A phenylalanine at the very end of the target sequence marks the site considered here, a group of strands and loops on signal peptidase I from Vibrio parahaemolyticus. The binder was a 90-residue minibinder. All structures and outcomes were computed from models of the complex, not measured.

Target sequence: MVFCPPPSAVIEQALKREYLKYGTCKSGSTPLIKKIMGISGDHLSFDGVVRKNGKPLARFLVHSADSHHRKLPQLKAFTLTDDEFFMMSDYAPKNSFDSRYFGAIQKNAIQGKAVPIFTF

Starting binder sequence: MKINLDGKDYDVEVDDLLKNPALSKFFPKKQENKRTTVMVVDKGDNYRLSFFLYDKNDDNAGVELGTLTFKKKEYDKVVSKLKEKAKEYQ

In silico complex, binder last:
């Protein structure tokens, strides 16, 4: 899914630290492509990995610091509401800057399903 | 045909699509550690192609170079022309 993360202090810091690239989104970032990994009613918790409804998603690591030893955002557990998605990278489950750090995304921020057709 | 290139509307024939200088940004200078992935998004009556420049060693979200929107019936013609350009680019 293609979406623009909303403006926030977390996104501003991510741009400054170069976790995200500058682009056309209102938040200052380029649009992101991530997979919907949580929907309304899912309970998300974080203890070295993302846990969904108590089950660890072992491939989806949550780091406390980046490669320069700078502290990453640490989310408290929460339950998704009817208007929220939890977005993560299926391509890079270990090291993606996504909802495990900036939290849930509103449904109206989703721009559509992106399907790759070719690379060059 | 009618296309939208990064928010600006053009009326061009498919054979003339690659002559538009605004398309040049979608084919940046070749870089050893970079690749461009073309993503399609279904927008109802239209397809939107998004061109994302990725670093092969960085699996964070890529940089969107731009978008190209056109009627779904034009898909095969547009994609075929873009693939021809991509081969020449390599």
């Amino acid at each position: 899914m293609v979406f623009c993360p909303p403006p926030s202090a977390v996104i501003e810091q991510a741009l400054k630290r170069e976790y995200l690239k500058y682009g056309t989104c209102k938040s200052g970032s380029t649009p992101l492509i991530k997979k919907i990994m949580g929907i309304s009613g899912d309970h998300l918790s974080f203890d070295g990995v993302v846990r969904k409804n108590g089950k660890p998603l072992a491939r989806f690591l949550v780091h406390s610091a980046d490669s320069h030893h700078r502290k990453l955002p640490q989310l408290k557990a929460f339950t998704l509401t009817d208007d929220e998605f939890f977005m993560m990278s299926d391509y890079a489950p270990k090291n993606s800057f996504d909802s495990r750090y900036f939290g849930a995304i509103q449904k109206n921020a989703i721009q559509g399903k992106a399907v790759p057709i070719f690379t060059f | 045909m009618k296309i939208n290139l990064d928010g600006k509307d053009y009326d061009v024939e498919v054979d003339d699509l690659l002559k538009n200088p605004a398309l040049s940004k979608f084919f940046p200078k070749k870089q050893e550690n970079k690749r461009t992935t073309v993503m399609v998004v279904d927008k109802g009556d239209n397809y939107r192609l998004s061109f994302f420049l990725y670093d092969k060693n960085d699996d964070n979200a890529g940089v969107e170079l731009g978008t190209l929107t056109f009627k779904k019936k034009e898909y095969d013609k547009v994609v075929s022309k873009l693939k021809e350009k991509a081969k020449e680019y390599q």

The first variant changed binder arginine 48 to tyrosine, in strand 4. The starting design could not be placed reliably on the target, so the arginine had no assignable contacts. Predicted binding was essentially unchanged, and the starting sequence remained the working design, against which the next variant was compared. The tyrosine only grazed target Pro31, probably too lightly to matter.

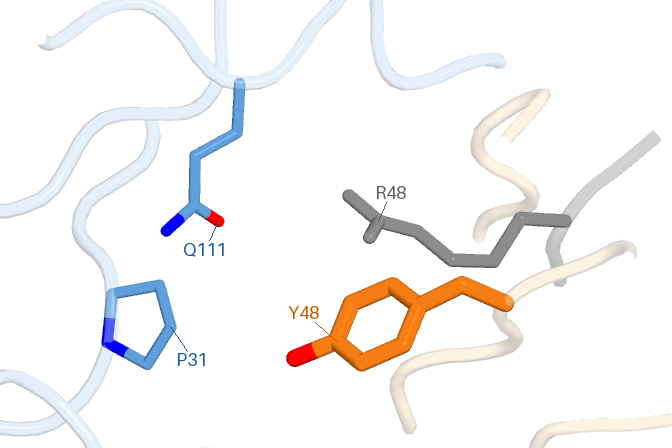
Arginine 48 to tyrosine near target Pro31 and Gln111, with the old side chain in gray, the new one in orange and target residues in blue. Here and below, any dashes link polar atoms that lie close in one sampled model; some don't hold up in repeat predictions, and the text doesn't count them.

In helix 3, binder valine 79, likewise without defined contacts, was mutated to tyrosine. This variant was expected to be a stronger binder and became the working design. Tyr79 lay against target Ile117 and Phe118, suggesting that its ring reached a hydrophobic patch that the short valine could not.

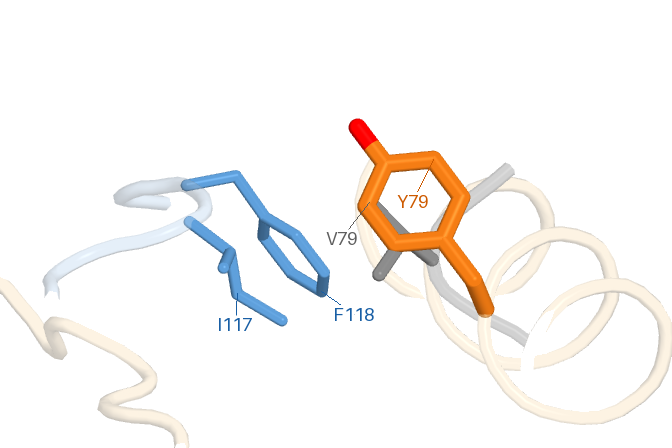
Valine 79 to tyrosine, with target Ile117 and Phe118.

Phenylalanine 52 to leucine altered a strand 4 residue of the binder that rested on target Ile33. The mutation was predicted to weaken binding and was dropped. No reliable binding arrangement remained, perhaps because leucine, although hydrophobic, could not cover the same surface as the ring.

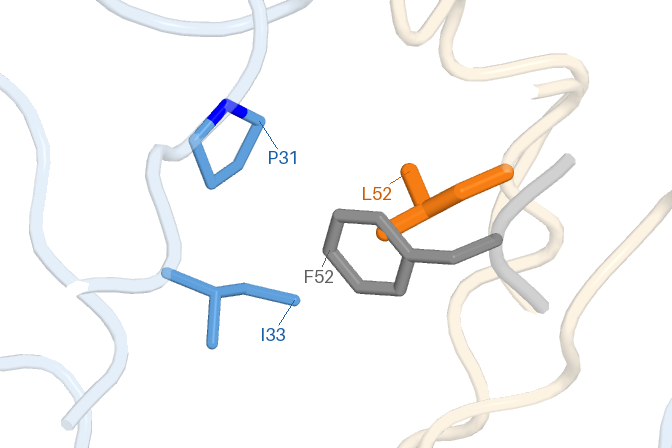
Phenylalanine 52 to leucine, with target Pro31 and Ile33.

Binder valine 63, which sat in strand 5 against target Lys21, was changed to histidine. A predicted loss followed, so valine stayed. The binder's position became uncertain, and the larger, more polar histidine may have been a poor match for the aliphatic part of the lysine.

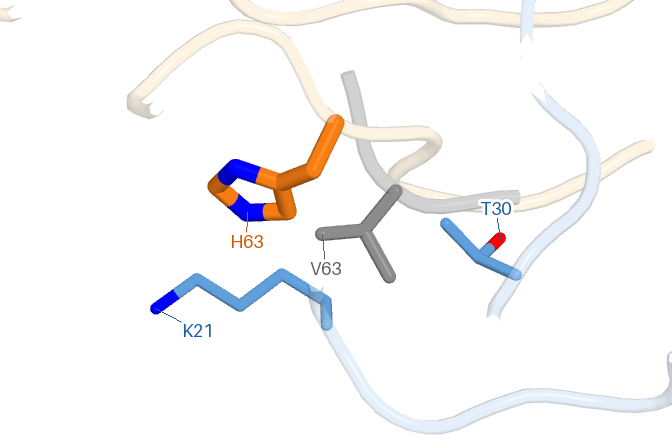
Valine 63 to histidine, with target Lys21 and Thr30.

Aspartate 59 to glutamate lengthened a binder loop residue that made a backbone hydrogen bond to target Tyr91. It made little difference to predicted binding and was not adopted. The glutamate packed against Tyr91 instead, apparently exchanging one interaction for another of similar value.

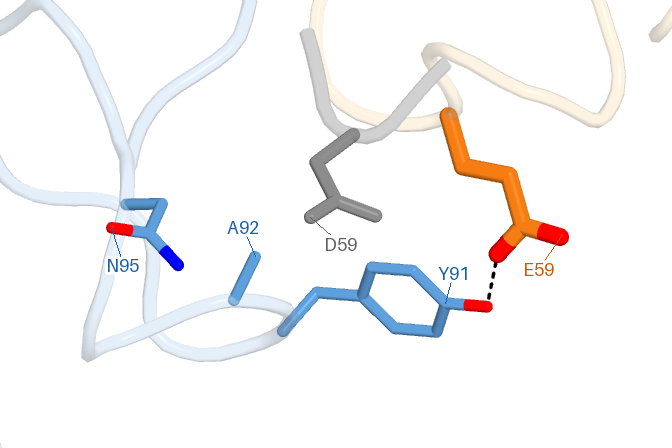
Aspartate 59 to glutamate, with target Tyr91, Ala92 and Asn95.

In the same binder loop, aspartate 58, which formed a salt bridge with target Lys21, was mutated to proline. The variant was expected to be a weaker binder and was set aside. Its complex could not be modelled with confidence. Proline removed the charge and restricted the backbone, and either effect could have been responsible.

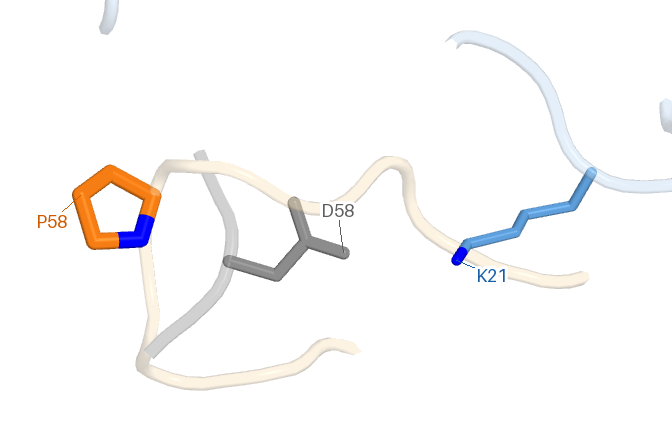
Aspartate 58 to proline near target Lys21, with the variant laid onto the earlier design's pose.

Phenylalanine 51 to glutamine replaced a ring in binder strand 4 that contacted target Phe120. The result was a predicted loss, and phenylalanine was retained. The variant lacked a dependable placement, plausibly because a polar amide substituted poorly for aromatic packing.

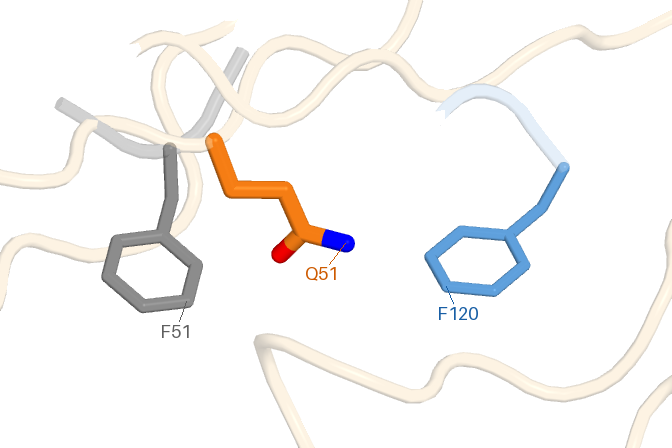
Phenylalanine 51 to glutamine, with target Phe120.

Binder arginine 48, which in the working design hydrogen-bonded to target Gln111, was next changed to glycine. Binding was predicted to weaken, and the mutation was discarded. The model no longer settled on a clear arrangement. Glycine offered no side chain for the hydrogen bond and may also have loosened strand 4.

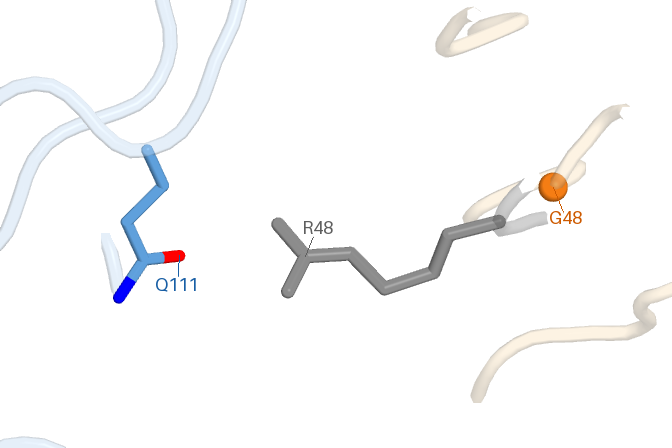
Arginine 48 to glycine, with target Gln111.

Valine 40 to alanine shortened a residue in binder strand 3 that paired its backbone with target Val115 and packed against Val115 and Ile117. Predicted binding held about level, and the working design kept valine. Alanine preserved the backbone hydrogen bond but lost the packing, while binder Leu49 came into contact with target Ile117, possibly compensating.

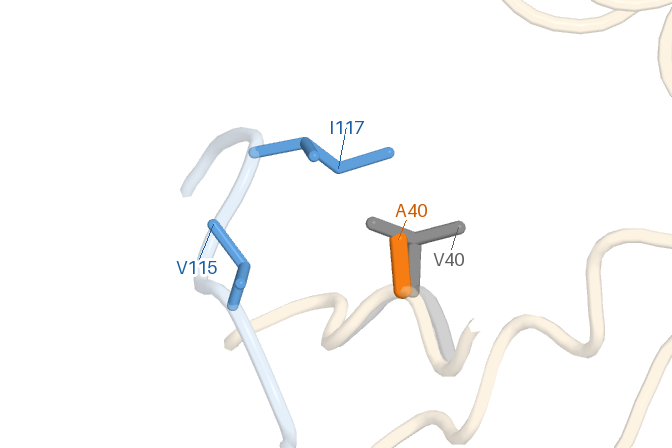
Valine 40 to alanine, with target Val115 and Ile117.

The neighbouring binder residue, methionine 39, lay on target Ile33, Ala114 and Pro116 and was mutated to tyrosine. This brought a large predicted gain, and Tyr39 joined Tyr79 in the working design. The ring kept the methionine's partners and added target Val115. Elsewhere, binder Phe52 gained packing with target Pro31, and binder Asp59 with target Tyr91. A broad, rigid ring probably filled this nonpolar surface better than a flexible chain and helped seat the rest of the binder.

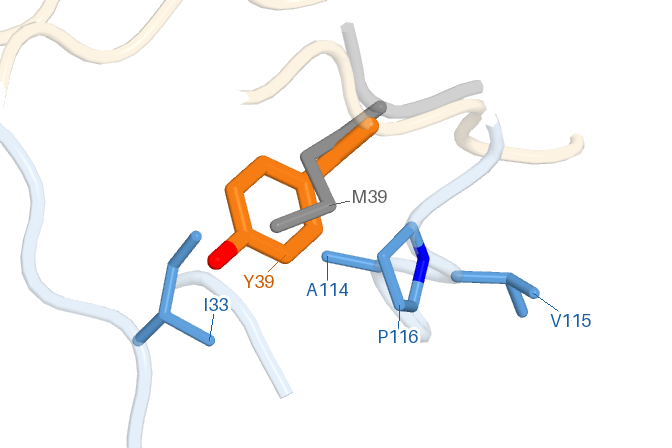
Methionine 39 to tyrosine, with target Ile33, Ala114, Val115 and Pro116.

Arginine 48 to tyrosine was then tested in this background, where the binder's arginine hydrogen-bonded to target Gln111. The variant was expected to be a much weaker binder and was not kept. Tyrosine merely brushed Gln111, and binder Ala86 lost contact with target Phe118. The same mutation had probably been neutral earlier because the starting design had no well-defined interface to disrupt.

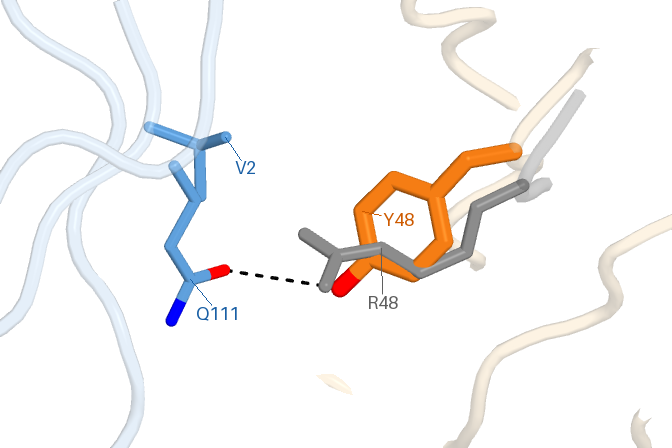
Arginine 48 to tyrosine, with target Val2 and Gln111.

Alanine 61 to aspartate placed a charge at a binder loop position that had no consistent contact with the target. It was predicted to strengthen binding and was carried forward. On the target, Asp61 formed a salt bridge with Lys34, made a backbone hydrogen bond to Lys21 and packed against Leu32. This anchoring near the lysines apparently outweighed the loss of packing between binder Asn60 and target Ser96, and between binder Ala86 and target Phe118.

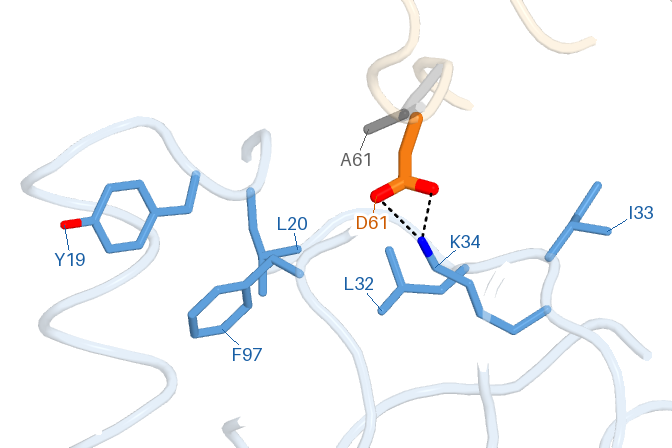
Alanine 61 to aspartate, with target residues including Leu32, Ile33 and Lys34.

In binder strand 3, arginine 35, which leaned on target Thr119, was changed to histidine. No appreciable change in binding was predicted, so arginine remained. Histidine also packed against Thr119, suggesting that this contact did not require arginine's length or full charge.

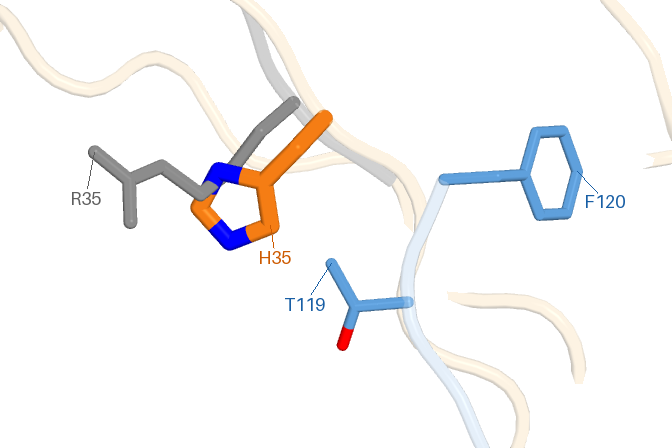
Arginine 35 to histidine, with target Thr119 and Phe120.

Tyrosine 39 to phenylalanine removed the hydroxyl from the binder ring covering target Ile33, Ala114, Val115 and Pro116. The variant was expected to bind about equally well, and the working design stayed as it was. Phenylalanine touched the same residues, which pointed to the ring rather than the hydroxyl as the source of the advantage over methionine.

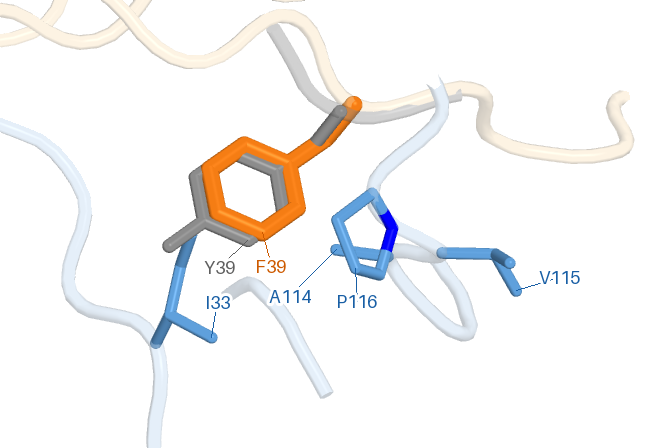
Tyrosine 39 to phenylalanine, with target Ile33, Ala114, Val115 and Pro116.

Glutamate 64 to tyrosine changed a residue in binder strand 5 that made a backbone hydrogen bond to target Thr30 and rested on Pro31. The predicted loss was large, and glutamate was retained. Tyrosine packed against both target residues, but the hydrogen bond disappeared. Binder Phe52 also lost target Pro31, while binder Asp61 lost its links to target Lys21 and Leu32 and gained a hydrogen bond to Ser96. The bulky ring seemed to have displaced this part of the interface.

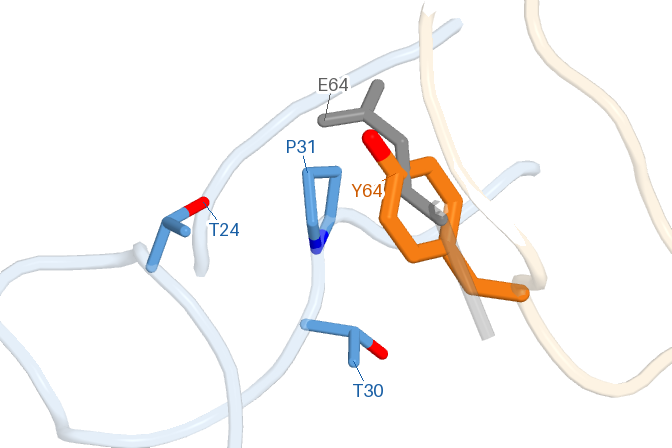
Glutamate 64 to tyrosine, with target Thr24, Thr30 and Pro31.

Binder glycine 62, a loop residue in marginal contact with target Thr30, was mutated to asparagine. This was predicted to weaken binding and was not adopted. Asparagine only skimmed target Lys21 and Thr30. Binder Asp61 switched its salt bridge from target Lys34 to Lys21 and lost both its backbone hydrogen bond and its packing against target Leu32. New contacts from binder Asn60 to the backbone of target Asn95, and from binder Gln90 to target Phe120, evidently did not compensate. Glycine may have permitted the loop shape that positioned Asp61.

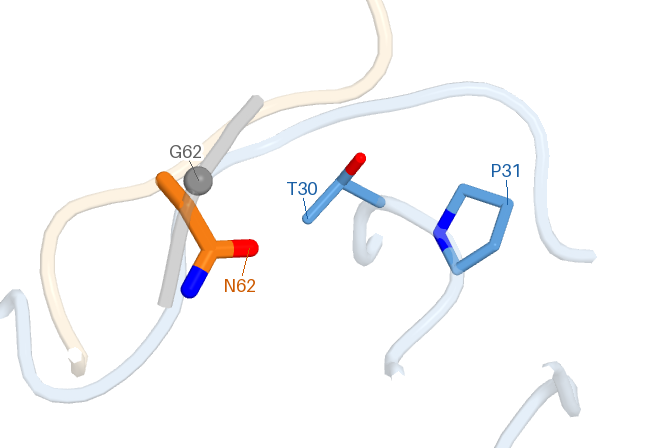
Glycine 62 to asparagine, with target Thr30 and Pro31.

The best design overall combined valine 79 to tyrosine, methionine 39 to tyrosine and alanine 61 to aspartate. It was expected to be a much stronger binder than the starting design, and its interface was predicted with confidence.

Final binder sequence: MKINLDGKDYDVEVDDLLKNPALSKFFPKKQENKRTTVYVVDKGDNYRLSFFLYDKNDDNDGVELGTLTFKKKEYDKVYSKLKEKAKEYQ

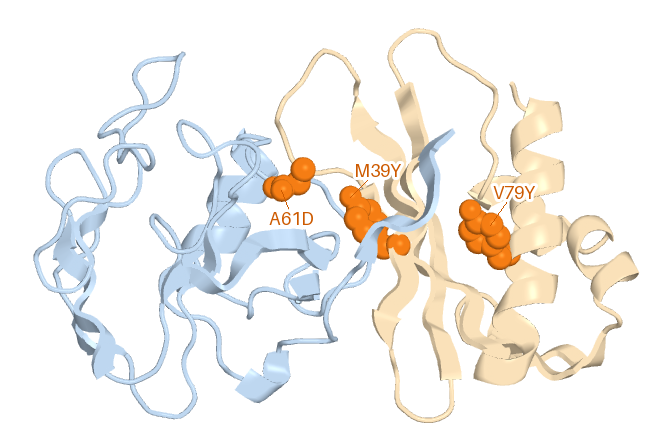
The final complex, with the target in pale blue, the binder in pale orange and the side chains that differ from the start as orange spheres.

Taken together, the predictions favored a binder whose strand 3 paired with the target backbone between Val115 and Phe120, through binder Thr36, Val38 and Val40. Around that pairing, they favored aromatic side chains on the binder: tyrosine or phenylalanine at 39 over target Ile33 and Ala114 to Pro116, tyrosine at 79 against target Ile117 and Phe118, and phenylalanine at 52 against target Pro31 and Ile33. The preferred polar residues were Arg48 for target Gln111, Asp61 for target Lys34 and Glu64 beside target Thr30. Binder Val63 suited target Lys21, and binder Phe51 and Asp58 were preferred when tested, although neither was a steady contact in the final complex.

Histidine at binder position 35, alanine at 40 and glutamate at 59 were tolerated without predicted benefit. The predictions argued against replacing the ring at 51 with a polar side chain or the ring at 52 with a smaller one, removing Arg48 from an established interface, putting proline at 58, and adding bulk at positions 62 to 64.